# Mutating a minibinder against a bacterial transcriptional regulator

## The starting design

The starting design is a 94-residue minibinder that lays its second and third helices against a transcriptional regulator from Gammaproteobacteria.

Target sequence: MYSYQSFLDMLAEAKSEGDRACALVLAANLENRLKELLLTYFVPLSKQDSEKLFNGQAPLATFSSRIKLAWVSGLLSEEEEHDLNVIRGIRNEFAHGEHGLSFETKAIRDRCASLKMPSEMTKQYPEHIDSAKRPRSRYQITAASLTLLLANRNASVLLTKRAPHPATSILTKRDGPVD

Starting binder: MDLLELFKKEFRRFKKEIKDMSPEEKEFFEEKFKEFEKSFEELLDEFSDDDDSDDDDDALWIILAIFMIKQFIQNIRFLLRFRKQRRRRRRRRR

Co-folded model of the target and the binder:
């Protein structure tokens, strides 16, 4: 399970870094949280099968593919899927961009403004309304909140862990050990 | 409302479930609560020491701390259900 110490270690690393490193660290953590959530949702997999799905050029190796599958599997709310895609876009800007990019760069600032989580969180605590106006802060709180939400959902999904479909006798229609 | 009072409020909502815990479940909860409490104190120290800065930044990290409390309570609910479910499955196996 994802620990609170690991969460705090991630936040400390992201807080101490420049904007590019902050964006990349928090996005990478969310990719890992999605992987763990999908692994919990799936039937039990061997380590080898897990690696064939998630590593290298595998079908679920990318942030985008993990978001998409989690969404169509019903593991994400519409707002969570939206914000994860916004974070992915911001991470891509920093990953591909030339030096000099920051959370104040217009394209990145505008994407941060479209995040839904900061407004949702302040709505529940009206004494803190409009506290999340800075682009870097919006990104950080959104990524941190999603990290906790996805880790928590992992626990709830575990309650309904899947098993492989049982064998059916009509599909196993072989007479004795002829092979 | 300060964070300690909010934590007490959320904990009171969970209190009924705690009363019905077995001794083993209470021990498990206490272990997780100590782990959470340590981490929560580290969060508060991390963001209060650096802060003679913007009210907006302080408010966000306060909101995150409140959110951690809610997620802890919900996580404990799930883990207790999971442990109960595993005990029920073990009793039904032959």
């Amino acid at each position: 399970m994802y620990s609170y110490q690991s969460f705090l270690d991630m936040l400390a690393e992201a807080k101490s870094e420049g904007d590019r490193a902050c964006a990349l660290v928090l996005a990478a953590n969310l990719e890992n949280r999605l992987k763990e959530l999908l692994l919990t949702y799936f039937v039990p997999l061997s380590k080898q099968d897990s690696e064939k799905l998630f590593n290298g050029q595998a079908p679920l190796a990318t942030f985008s593919s993990r978001i998409k599958l989690a969404w169509v599997s019903g593991l994400l709310s519409e707002e969570e899927e939206h914000d994860l895609n916004v974070i992915r876009g911001i991470r891509n800007e920093f990953a591909h961009g030339e030096h000099g990019l920051s959370f104040e760069t217009k394209a990145i600032r505008d994407r941060c403004a479209s995040l839904k989580m900061p407004s949702e969180m302040t709505k529940q605590y009206p004494e803190h309304i409009d506290s999340a106006k800075r682009p870097r802060s919006r990104y950080q709180i959104t990524a941190a909140s999603l990290t906790l939400l996805l880790a928590n959902r992992n626990a709830s999904v575990l309650l309904t862990k899947r098993a492989p479909h049982p064998a059916t006798s009509i599909l196993t229609k072989r007479d004795g050990p002829v092979d | 409302m300060d964070l300690l009072e909010l934590f007490k409020k959320e904990f009171r909502r969970f209190k009924k479930e705690i009363k019905d815990m077995s001794p083993e479940e209470k021990e498990f909860f206490e272990e997780k609560f100590k782990e959470f409490e340590k981490s929560f104190e580290e969060l508060l120290d991390e963001f209060s020491d650096d802060d003679d800065s913007d009210d907006d930044d302080d408010a966000l990290w306060i909101i995150l701390a409140i959110f951690m409390i809610k997620q802890f309570i919900q996580n404990i609910r799930f883990l207790l259900r999971f442990r109960k479910q595993r005990r029920r499955r073990r009793r039904r196996r032959r």

All structures and outcomes here are computed, so they describe predicted binding and nothing measured.

The binder's helix 2 rests on target Y4, L8 and K15. Helix 3 runs from target Y125 and H128, across I141 and L148, to N152 and L159. Near the start of that helix, binder D54 and D57 form salt bridges with target R134.

Mutations are always in the binder. Each variant is compared with the working design, the best one so far.

## D56N and I63L

With D56N and I63L, the variant ranks about level with the start and is set aside. Binder N56 gives up target S131 and only grazes R134. L63 keeps target M121 and Y125 but loses H128. Moving the side chain's branch point preserves its hydrophobic character, which may explain the tolerance.

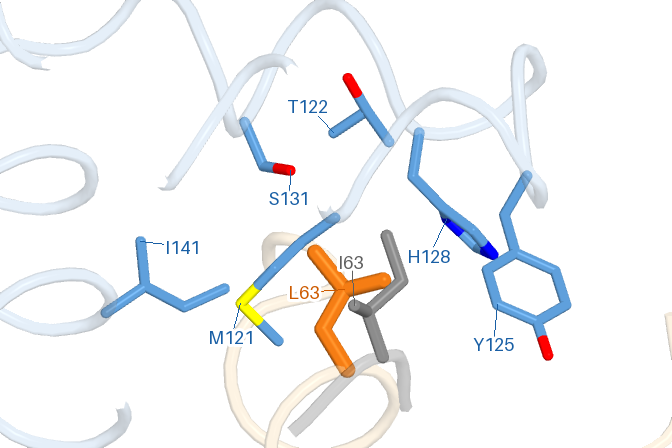
I63L beside target M121, Y125 and H128, with the old side chain gray, the new one orange and target residues blue. Only one of the repeated predictions is pictured each time, with dashes for its possible hydrogen bonds; some don't hold up in repeat predictions, and the text doesn't count them.

## I63L and I66M

Pairing I63L with I66M also leaves predicted binding essentially unchanged, so the start remains the working design. This time binder L63 holds target Y125 and H128 and releases M121. M66 lies against Y125 as isoleucine did, exchanging one nonpolar contact for another.

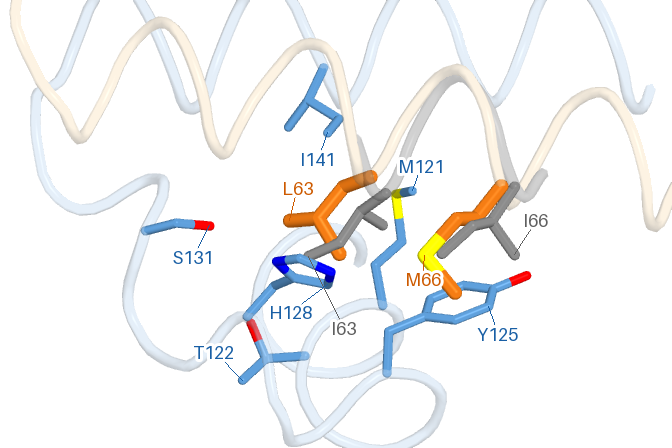
I63L and I66M near target M121, Y125 and H128.

## W61S and F82M

W61S with F82M makes a far poorer predicted binder and is dropped. Binder W61 lay against target Q140, and F82 against L158 and L159, but neither replacement finds a steady partner. The pose shifts and the D54 salt bridge to target R134 breaks. The large rings may help seat helix 3, though their roles cannot be separated here.

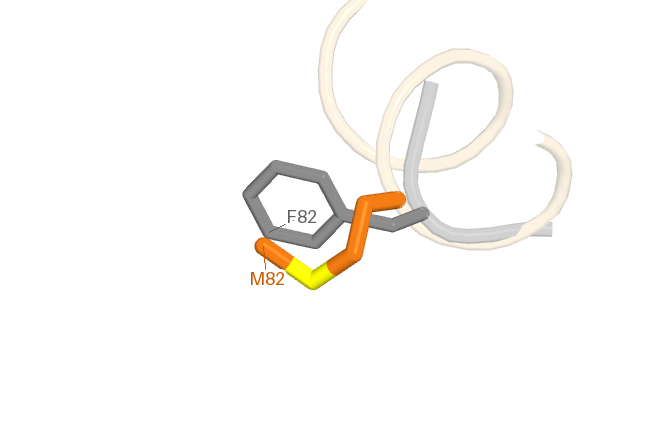
F82M with the old binder laid onto the new pose, where no target residue is near enough to draw.

## W61Q and I63Y

The W61Q and I63Y variant ranks lower and is not kept. Binder Q61 loses target Q140. Y63 trades target Y125 and H128 for new contacts, including hydrogen bonds to T122 and the backbone of D130 and S131, while binder D57 loses its bond to target S137. New hydrogen bonds do not guarantee a net gain.

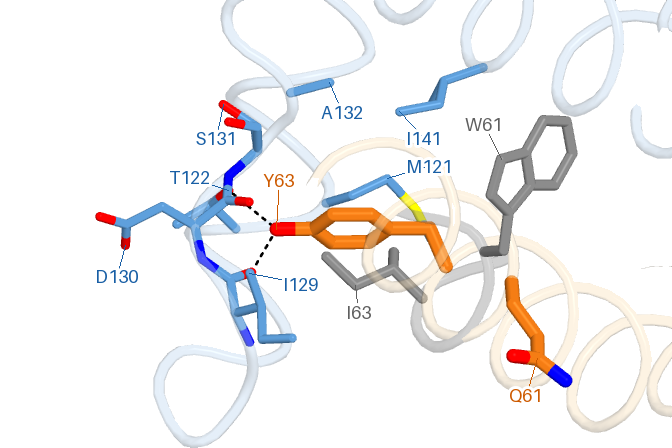
I63Y and W61Q, shown with target M121, T122, D130, S131 and I141.

## S39I and F78Y

S39I and F78Y give a better predicted binder, which becomes the working design. Serine at binder position 39 touched only target Y4, whereas isoleucine also reaches Q5 and L8. Binder Y78 keeps target A155 and S156 and adds N152 and L159. Both cover more surface, and either could account for the gain.

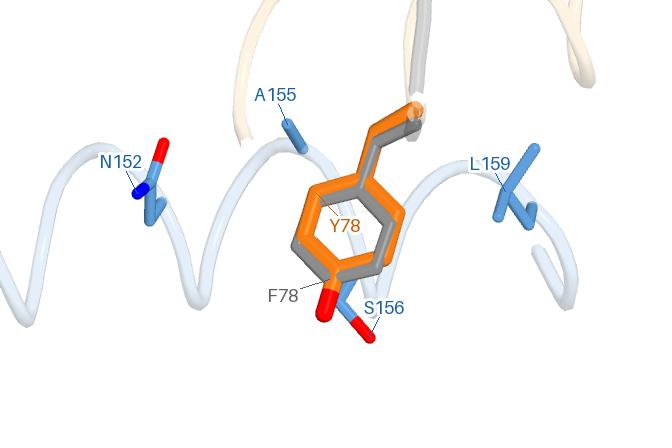
F78Y against target N152, A155, S156 and L159.

## F36Y and M68L

Together, F36Y and M68L are expected to hurt, and neither is retained. Binder Y36 still meets target Y4. Binder M68 touched target Y4, F7 and L148, but the shorter leucine misses F7. Helix 2 also loses contacts with target L8 and K15, suggesting looser packing on this side.

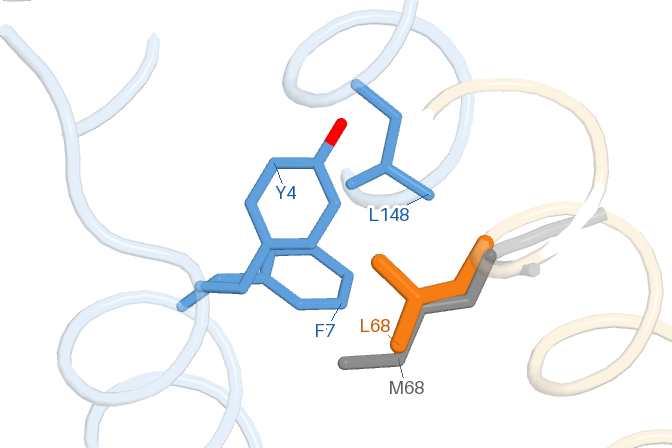
M68L among target Y4, F7 and L148.

## Y78A and L79Y

Y78A with L79Y ranks far lower, leaving the working design as it is. Alanine strips away the binder ring that spanned target N152 to L159, and only a faint touch on L159 survives. Binder L79 brushed target M1, while Y79 has no lasting contact. The uncovered patch is a likely cause.

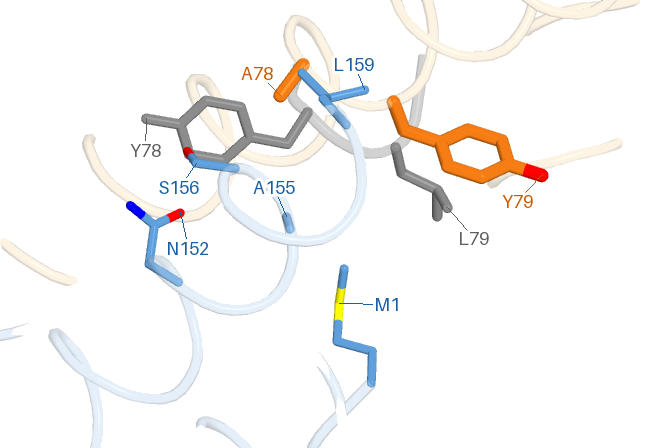
Y78A and L79Y with target M1, N152, A155, S156 and L159.

## I39R and Y78I

Combining I39R and Y78I yields a poorer predicted binder, also discarded. Binder R39 keeps target L8 and gains a salt bridge with D9, but leaves Y4 and Q5. I78 retains target A155, S156 and L159 without reaching N152. An exposed salt bridge competes with water and may not repay the lost packing.

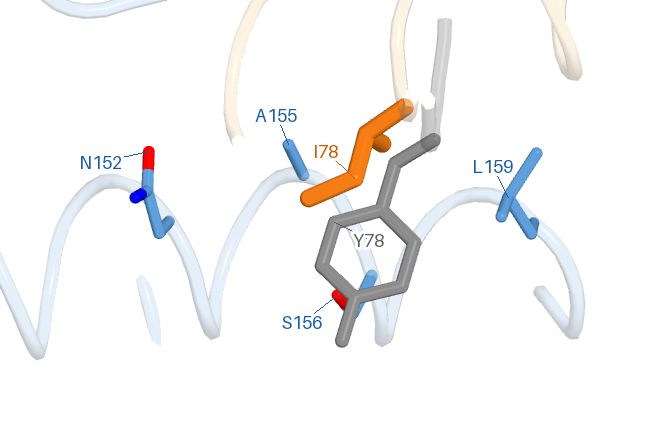
Y78I beside target N152, A155, S156 and L159.

## E42I and F67H

E42I and F67H are expected to hurt greatly and are left behind. Binder I42 loses the contact that glutamate made with target L8. Binder F67 sat among target M121, S145, L148 and L149, but histidine keeps only M121. Binder Q71 also loses contacts with target L148 and N152. A smaller, polar ring probably suits this largely nonpolar pocket poorly.

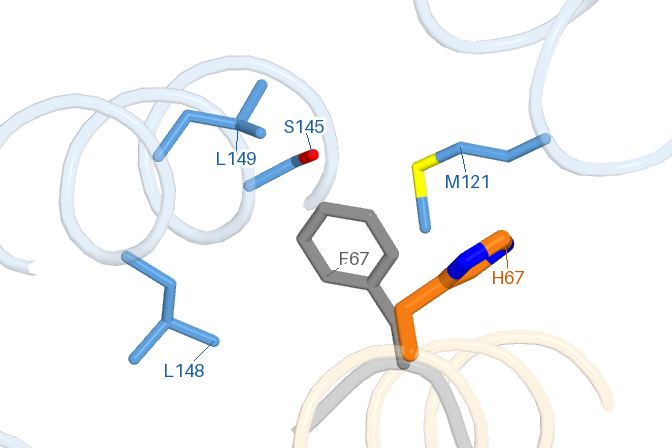
F67H at target M121, S145, L148 and L149.

## F67I and R81L

The variant carrying F67I and R81L ranks lower and is dropped. Binder L81 touches target L159 just as arginine did. I67, like histidine, keeps only target M121, and binder Q71 loses a backbone hydrogen bond with target N152. Since isoleucine is nonpolar, the pocket seems to need phenylalanine's size and shape too.

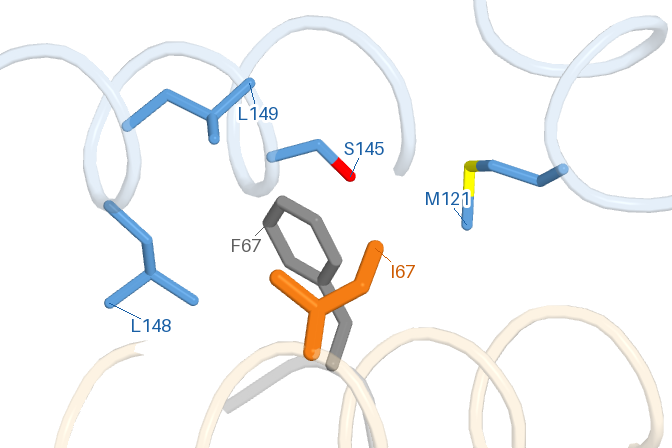
F67I with target M121, S145, L148 and L149.

## D50E and L64K

D50E plus L64K is a much poorer predicted binder and goes no further. Binder E50 loses the salt bridge to target K15. Binder L64 rested on target A144, whereas K64 lies by Y4, L8 and L11 in a different pose. Burying a charge is costly, which may be why the binder moves.

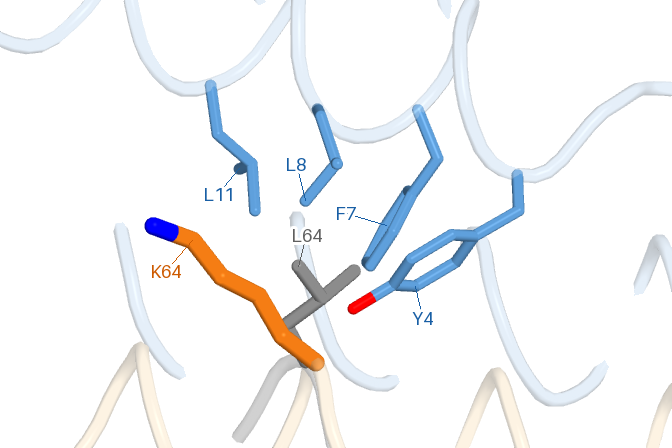
L64K near target Y4, F7, L8 and L11, with the old binder laid onto the new pose.

## I66K and M68F

I66K and M68F are expected to help, and both join the working design. Binder K66 still lies along target Y125, while its charged tip adds a salt bridge to E127 and a hydrogen bond to H128. F68 keeps methionine's partners, target Y4, F7 and L148, and its rigid ring may fit these bulky neighbors more snugly. The gain belongs to the pair.

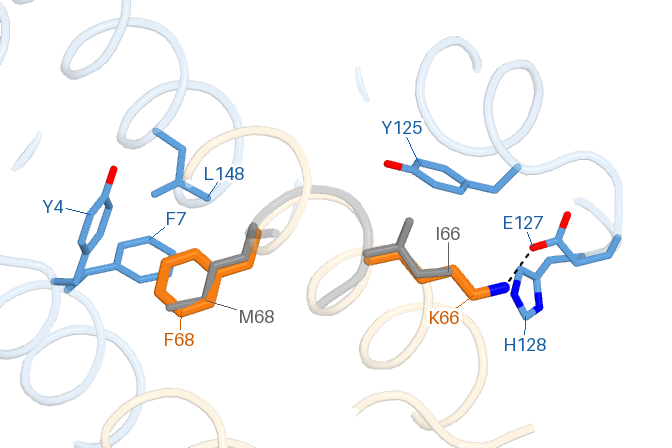
M68F and I66K with target Y4, F7, Y125, E127, H128 and L148.

## I63L and Q71L

I63L with Q71L ranks below the new working design and is not adopted. Binder L63 loses target M121 and I141. L71 touches target L148 and L149 but gives up glutamine's hydrogen bonds with N152, although binder Q74 and N75 gain bonds there. Because I63L was tolerated earlier, Q71L is the likelier cause.

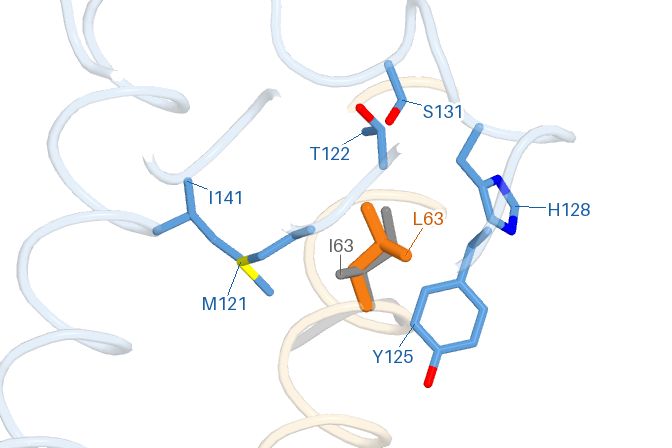
I63L near target M121, Y125, H128 and I141.

## D56E and I63L

D56E with I63L is expected to make little difference, so the working design stands. Binder E56 only skims target S131 and R134, losing aspartate's salt bridge, and L63 again releases target M121 and I141. That these losses are tolerated strengthens the suspicion against Q71L in the previous variant.

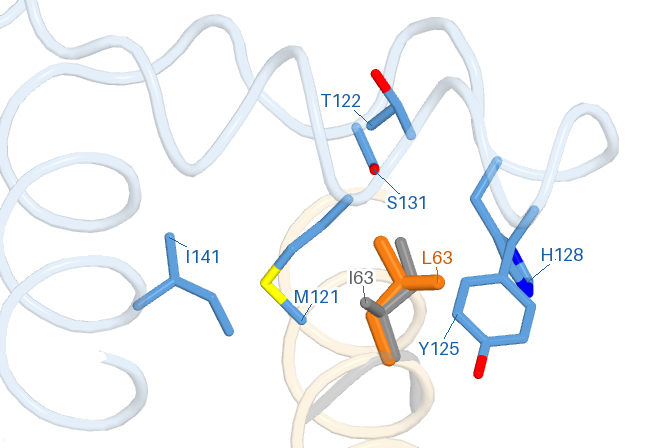
I63L alongside target M121, Y125, H128 and I141.

## K66W and Q71S

K66W and Q71S produce a far poorer predicted binder and are discarded. Binder W66 packs against and hydrogen-bonds to target Y125, but loses E127 and H128. S71 preserves glutamine's contacts with target L148 and N152. The lost lysine interactions may contribute, as may a broken salt bridge between binder D54 and target R134.

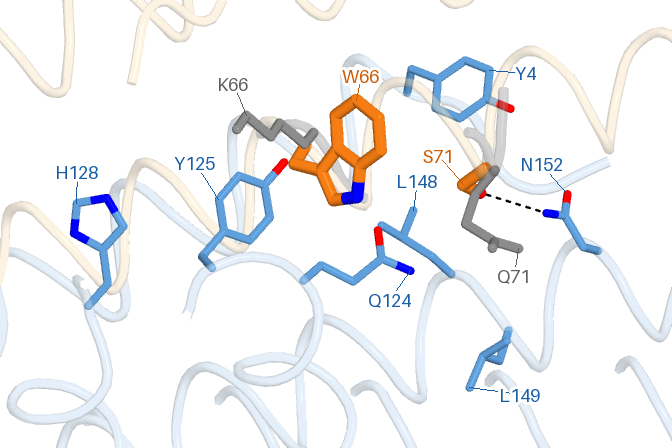
Q71S and K66W with target Y125, H128, L148 and N152.

## D57N and F68Y

D57N with F68Y ranks much lower and is not carried forward. Uncharged binder N57 loses the salt bridge to target R134 and the hydrogen bond to S137. Y68 retains target Y4, F7 and L148, but brings a hydroxyl into largely nonpolar surroundings. Either change could be costly.

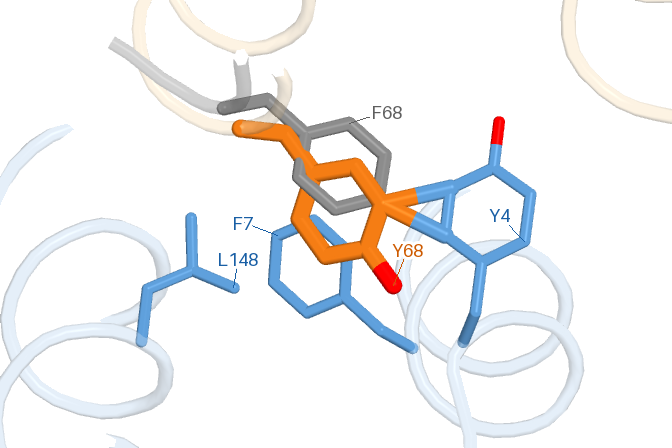
F68Y among target Y4, F7 and L148.

## The resulting design

The best design overall carries S39I, F78Y, I66K and M68F. It is a far better predicted binder than the start, and its interface is modelled with confidence.

Final binder: MDLLELFKKEFRRFKKEIKDMSPEEKEFFEEKFKEFEKIFEELLDEFSDDDDSDDDDDALWIILAKFFIKQFIQNIRYLLRFRKQRRRRRRRRR

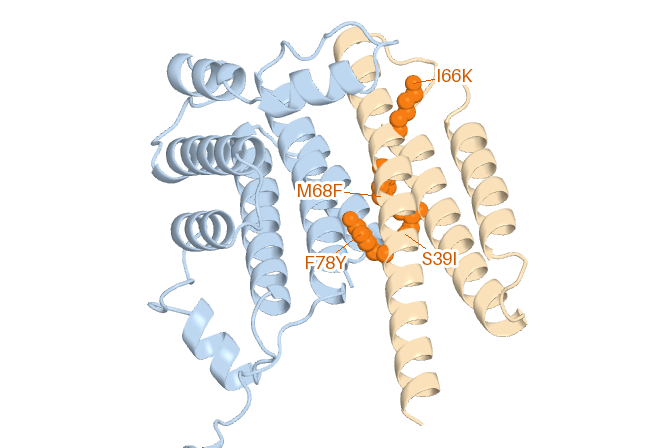
The whole final complex, with the target pale blue, the binder pale orange and side chains that differ from the start as orange spheres.

## What this target wants

Because every variant pairs its mutations, preferences at single positions are inferences. The predictions favor a hydrophobic core on the binder: F67 in the pocket by target M121 and L149, F68 against target Y4, F7 and L148, and nonpolar residues at 39 and 64. Large rings are favored at binder 78 and 82, near target L159, and probably at 61. Position 63 accepts isoleucine or leucine.

Around that core, they favor matched polar groups: binder D54 and D57 facing target R134, K66 reaching target E127 and H128, and Q71 bonding to target N152. Binder position 56 is more forgiving.

The predictions argue against shrinking the aromatic anchors, placing charged or polar groups at binder 64, 67 or 68, neutralizing D57, or giving up established packing for a new polar contact.